Client: How can a small helical binder cover exposed aromatic and other nonpolar side chains while accommodating the polar groups between them? My target is a chitin-binding type-2 domain-containing protein from hard ticks (Ixodidae).

Target sequence: MLLYATLIFVGLLGLEPAQGVGNCPRRWGMYADEANCGKFYNCVDGKSFPFDCPEGLAYNERRGVCDWPDLVERCDAEAYLGFQCPEPTAYELQDFVNPPYAHPRDCAKHFVCVSTYYGKRLPRLLSCDEGTVFNPSTRTCDEPVNVPGCENYYGAQENPFNKGQTLRRQGR

Starting minibinder: GRLLKEAEAAFDAIMAKYGGSKNPSMQAFLAEAKKLLDKAEKLSEEDQKDYIRVVKRMLRVYQ

Co-folded model of the target and the binder:
Amino acid sequence: MLLYATLIFVGLLGLEPAQGVGNCPRRWGMYADEANCGKFYNCVDGKSFPFDCPEGLAYNERRGVCDWPDLVERCDAEAYLGFQCPEPTAYELQDFVNPPYAHPRDCAKHFVCVSTYYGKRLPRLLSCDEGTVFNPSTRTCDEPVNVPGCENYYGAQENPFNKGQTLRRQGR
Amino acid sequence: GRLLKEAEAAFDAIMAKYGGSKNPSMQAFLAEAKKLLDKAEKLSEEDQKDYIRVVKRMLRVYQ
């Protein structure tokens, strides 16, 4: 009997379920997520709404912007991005002041490494322009046909040597 | 008032830059900012101040 009365009372008030999640330190404000650098919460009249920064960026609560992870206090850029900047070889330094590195799982993404004042290099995630992929041999964004294993990143393409046939993973 | 019109102008500028984004989180963020501005328009100048402050802070995230 009480359950039915409760349901009728709620129905008469016409209340909608709350859309917010999490806790708000103040009724109004934007706050970093303590567990994930790339997440933040907007607090509107005490209700918390979760949002994400663009991929590879972290919420800088002090500045109120999505920013490079190495600039965000309490964000471990290497852990967040899943990449540790290697020491450049002497050969690489002949051709590059700051060599970029291929992303291990996404053809269109790469890392650049920035130096801190104490000498450690920290990663930043970048994307190639649409239609291109990172070529690890040239260390530049390039046409997919020039990058083995990434030829079909944007979908199947006609192979010039097999005109009129569906492009396959073998060959150029 | 003036503060609301400033927030609306800032929203229009951000919408021009990011309104075509295919990122669902960005679209949800822009939709929330618009909702808060629409709510503020219906309030007195004194009562809308917190909503305007929140919207201006939100729009700064993507500057």

Consultant: The binder begins with its second and third helices against that surface. All structures and binding effects here are computational predictions, not experimental measurements. Each variant is compared with the incumbent, the best design so far.

Client: What does M58Y do in helix 3?

Consultant: It gives a predicted loss. Binder Met58 rests against target Met30 and Asn42, while the tyrosine has no reliable placement. A rigid ring may fit poorly where a flexible chain sits.

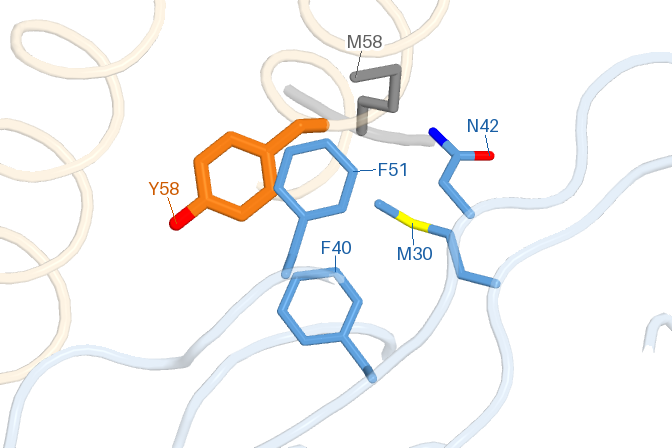
M58Y beside target Met30, Phe40, Asn42 and Phe51, with the old side chain gray, the new one orange and target residues blue. Throughout, dashed lines are the polar contacts of just the one model drawn; some don't hold up in repeat predictions, and the text doesn't count them.

Client: And F29Y, in helix 2?

Consultant: The modelled interface holds level, so Phe29 stays. Tyrosine keeps the ring's contacts with target Phe40 and Phe51 but loses Met30. Binder Ser25 still hydrogen-bonds to target Asp52, though no longer through that residue's backbone.

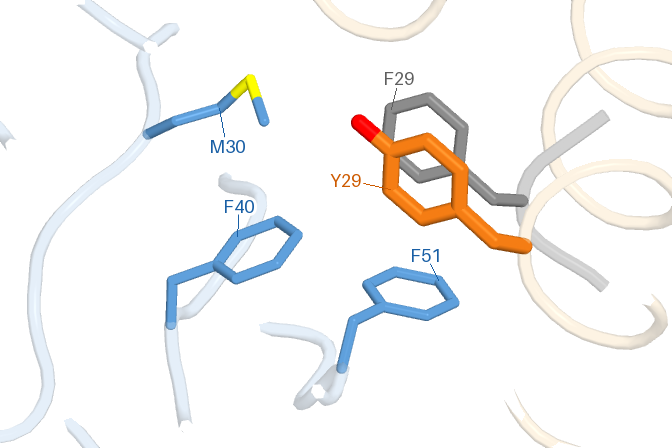
F29Y with target Met30, Phe40 and Phe51.

Client: What about R57N, in helix 3?

Consultant: It ties with the incumbent in silico. Binder Arg57 lies against target Met30, and asparagine's position is uncertain, so the contacts leave the tie unexplained.

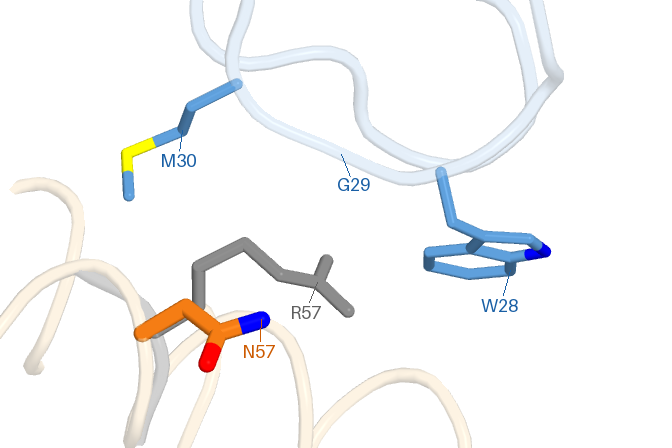
R57N with target Trp28, Gly29 and Met30.

Client: How does D50N fare on that helix?

Consultant: The prediction is essentially unchanged. Both aspartate and asparagine touch target Trp28, suggesting that the charge is dispensable.

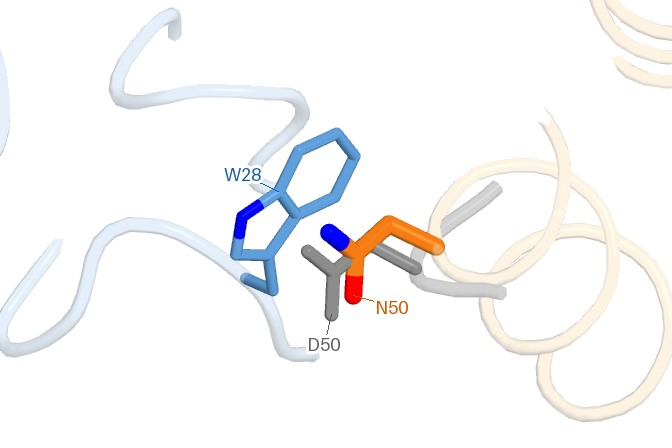
D50N beside target Trp28.

Client: And Y51D, next door?

Consultant: The modelled interface deteriorates. Binder Tyr51 leans on target Trp28, whereas aspartate cannot be placed with confidence. A short, charged group probably covers the indole ring poorly.

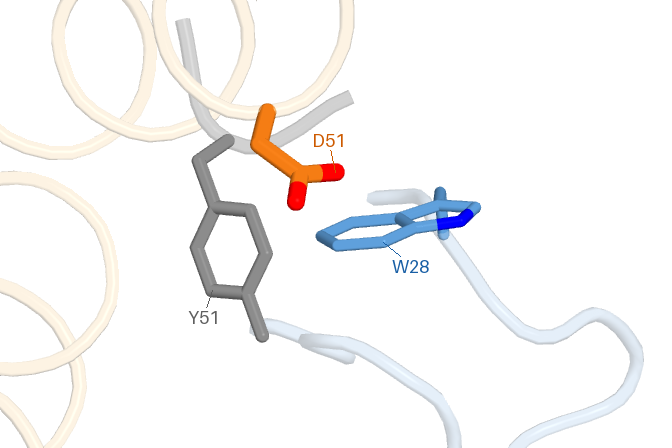
Y51D beside target Trp28.

Client: What happens with D50M?

Consultant: Neither gain nor loss is predicted. Methionine meets target Trp28 as aspartate does, and its greasier chain brings no evident benefit.

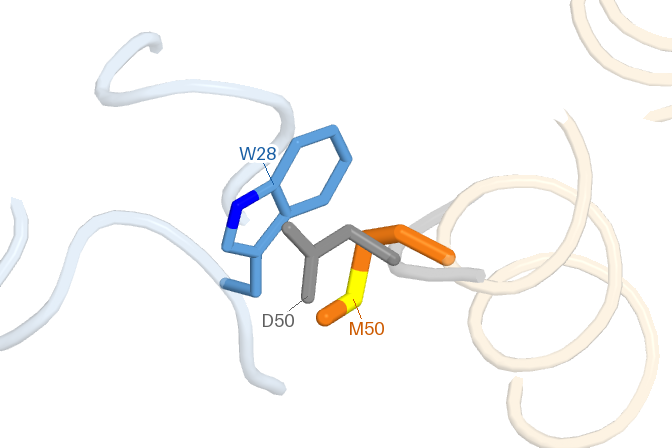
D50M with target Trp28.

Client: How about A28L, in helix 2?

Consultant: It matches the incumbent in silico. Binder Ala28 only grazes target Phe51, and leucine's placement is unresolved, so nothing shows the extra bulk being used.

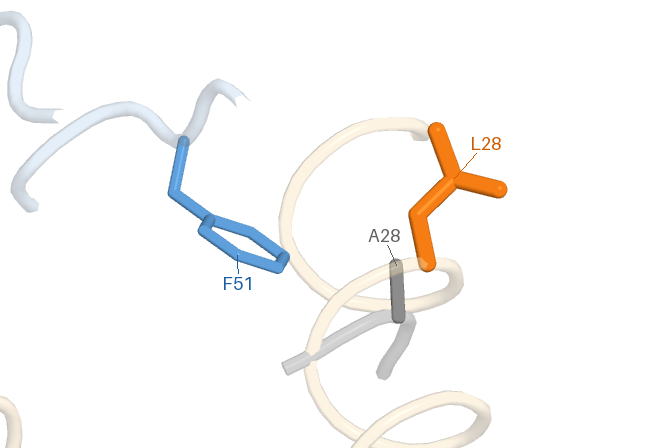
A28L near target Phe51.

Client: And R60K, in helix 3?

Consultant: The predicted effect is neutral. Binder Arg60 brushes target Gly64 and Val65, while lysine rests on Val65 and hydrogen-bonds to the backbone of target Arg63. Added contacts need not mean a better design.

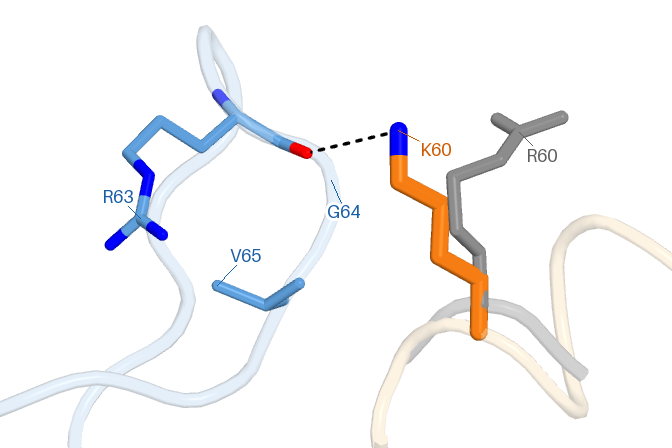
R60K with target Arg63, Gly64 and Val65.

Client: What does M58K do?

Consultant: It is predicted to destabilize the complex. Methionine's contacts with target Met30 and Asn42 have no dependable replacement. Lysine is flexible too, but its charge may be costly to bury; together with tyrosine, it suggests that both shape and polarity matter.

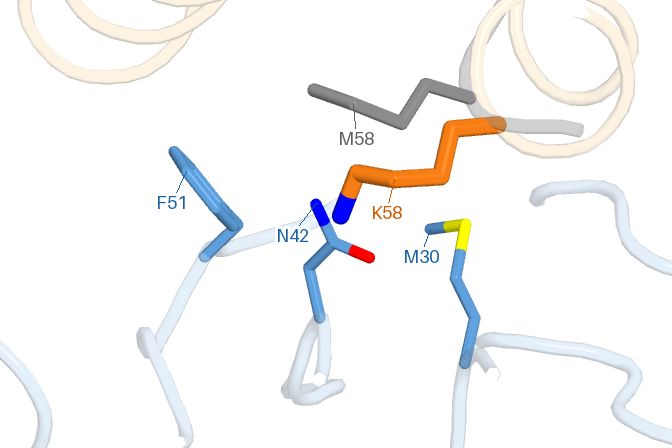
M58K laid onto the incumbent's pose, with target Met30, Asn42 and Phe51.

Client: And D50W?

Consultant: This variant underperforms in silico. Aspartate touches target Trp28, but the new tryptophan has no settled position. Since asparagine and methionine are tolerated, its bulk may be the difficulty.

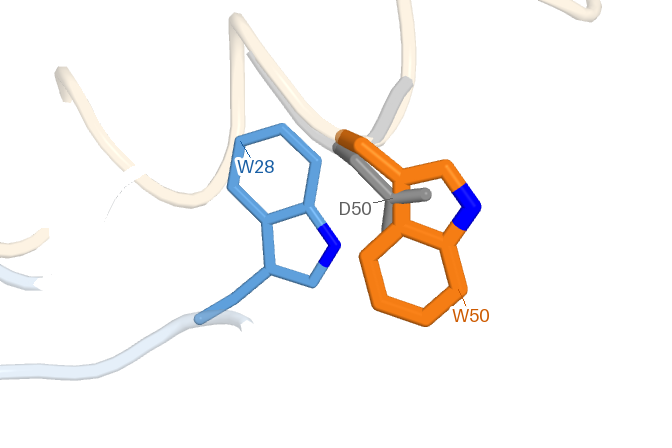
D50W overlaid on the incumbent's pose, beside target Trp28.

Client: What comes of F29Q?

Consultant: A predicted loss. Binder Phe29 nestles among target Met30, Phe40 and Phe51, while glutamine's placement is uncertain. Given that tyrosine is tolerated, this nonpolar patch seems to prefer a ring to an amide.

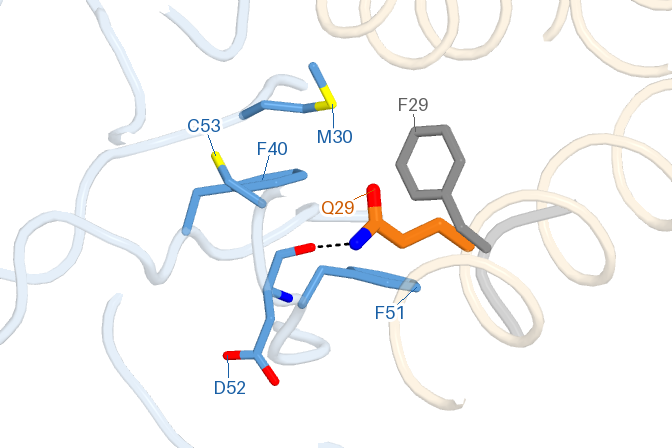
F29Q with target Met30, Phe40, Phe51, Asp52 and Cys53.

Client: How does Y51N compare?

Consultant: It is predicted to destabilize the complex. Tyrosine's packing against target Trp28 gives way to no clear arrangement. Asparagine is neutral, so the missing ring, more than charge, probably explains both this result and aspartate's.

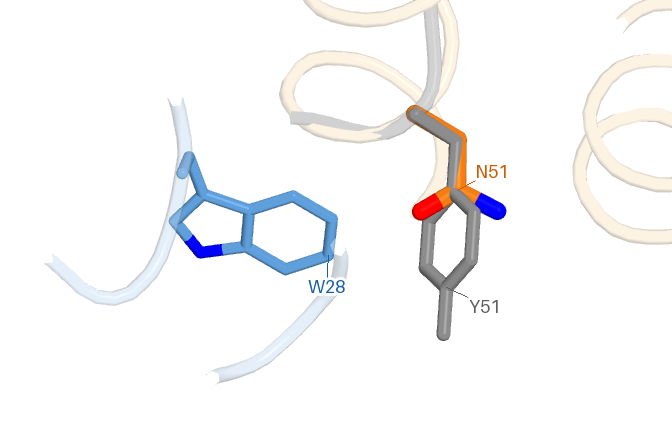
Y51N superimposed on the incumbent's pose, beside target Trp28.

Client: And D50Y?

Consultant: The modelled interface deteriorates, and the starting design remains the incumbent. Unlike aspartate, tyrosine has no reliable position against target Trp28, reinforcing the inference that large rings fit badly at binder position 50.

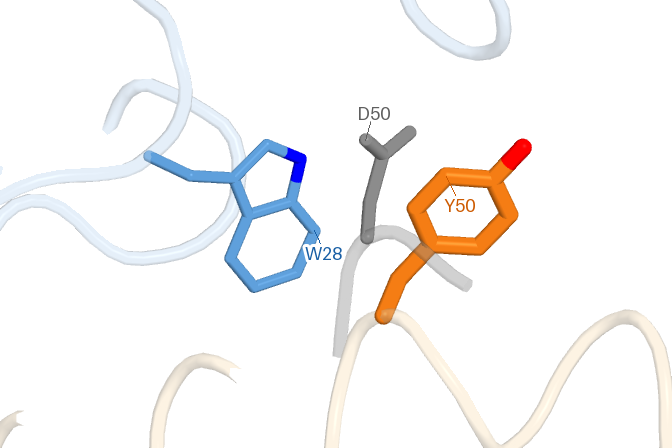
D50Y near target Trp28.

Client: What about E32Q, in helix 2?

Consultant: It gives a large predicted gain and becomes the incumbent. Binder Glu32 touches target Phe51; glutamine keeps that contact, adds target Phe49 and hydrogen-bonds to target Asn42. The amide is similar in size but can donate a hydrogen bond, and it probably costs less to strip of water beside aromatic rings.

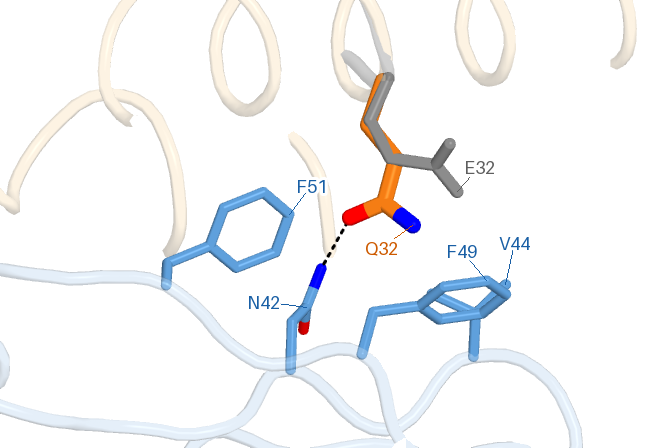
E32Q with target Asn42, Val44, Phe49 and Phe51.

Client: With Gln32 in place, what does Y51F do?

Consultant: The modelled interface improves, and this change is carried forward too. Both rings contact target Trp28, but the binder shifts. Its Ser25 trades a hydrogen bond to the backbone of target Asp52 for one to the backbone of Pro50, which it also rests against. Binder Met26 gains target Phe51, while binder Phe29 leaves target Met30 and Phe40. The benefit may come from shedding the hydroxyl, from the rearrangement, or both.

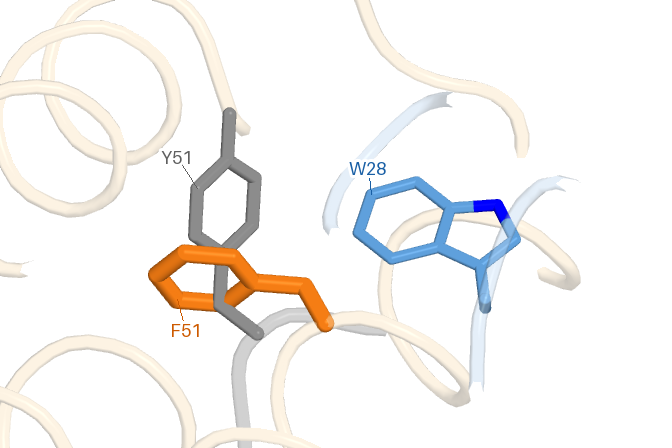
Y51F beside target Trp28.

Client: And V54E, in helix 3?

Consultant: It draws level in silico, so Val54 stays. Glutamate keeps valine's contacts with target Trp28 and Gly29, hydrogen-bonds to the Gly29 backbone, and bonds through its own backbone to target Asn42. Binder Ser25 gains target Phe51, but binder Met58 loses target Phe40. The cost of burying a charge may offset the new bonds.

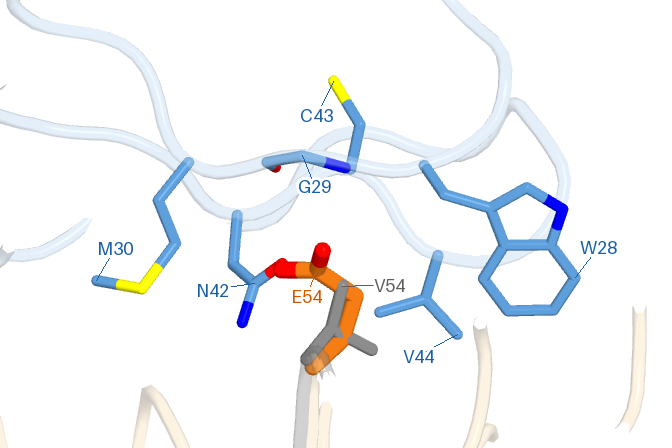
V54E with target Trp28, Gly29, Met30, Asn42, Cys43 and Val44.

Client: What does P24K do in helix 2?

Consultant: No appreciable difference is predicted, and Pro24 stays. Neither proline nor lysine keeps a steady contact with the target, although binder Gln32 now reaches target Lys47.

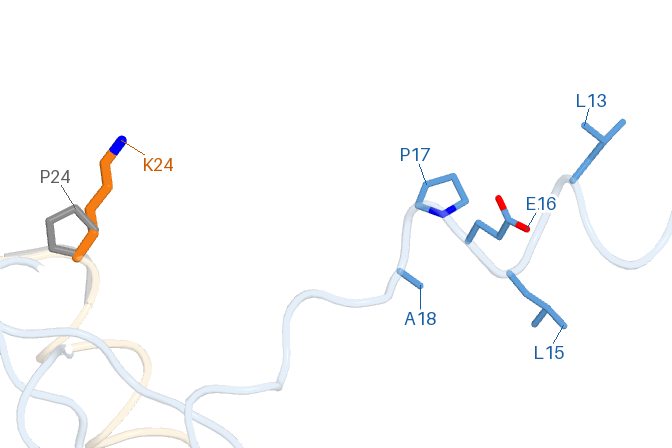
P24K with target Leu13, Leu15, Glu16, Pro17 and Ala18.

Client: Which design is best overall?

Consultant: The one carrying E32Q and Y51F, which far outperforms the start in silico.

Its sequence: GRLLKEAEAAFDAIMAKYGGSKNPSMQAFLAQAKKLLDKAEKLSEEDQKDFIRVVKRMLRVYQ

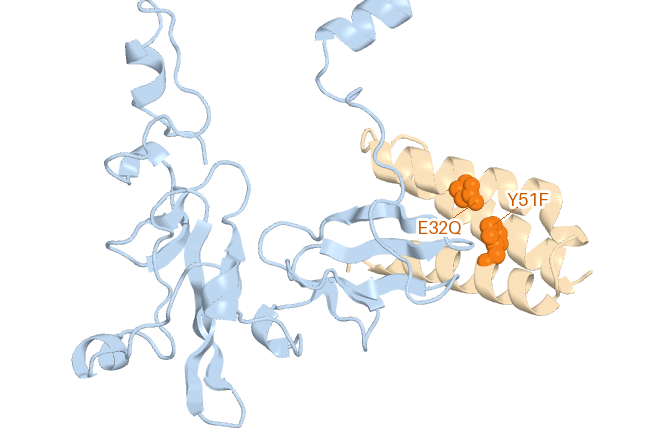
The whole final complex, with the target pale blue, the binder pale orange and the side chains changed by E32Q and Y51F as orange spheres.

Client: So what does this target want from a binder?

Consultant: On helix 2, the predictions favor an aromatic ring at position 29 and a neutral amide at 32. In the final model, both lie against target Val44 and Phe49. Gln32's hydrogen bond to target Asn42 is absent there, so removing the charge may matter more than that bond.

On helix 3, they favor phenylalanine at 51 against target Trp28, and flexible, nonpolar methionine at 58 against target Phe40, Asn42 and Phe51. Binder Asp47 forms a salt bridge with target Arg27, binder Val61 pairs backbones with target Cys66, and binder Tyr62 covers target Phe40 and Pro54, though no variant tests these positions.

The changes at binder positions 24, 28, 54, 57 and 60 make little predicted difference. The predictions disfavor large rings at 50, tyrosine or lysine at 58, a return to glutamate at 32, and smaller polar side chains in place of the rings at 29 and 51.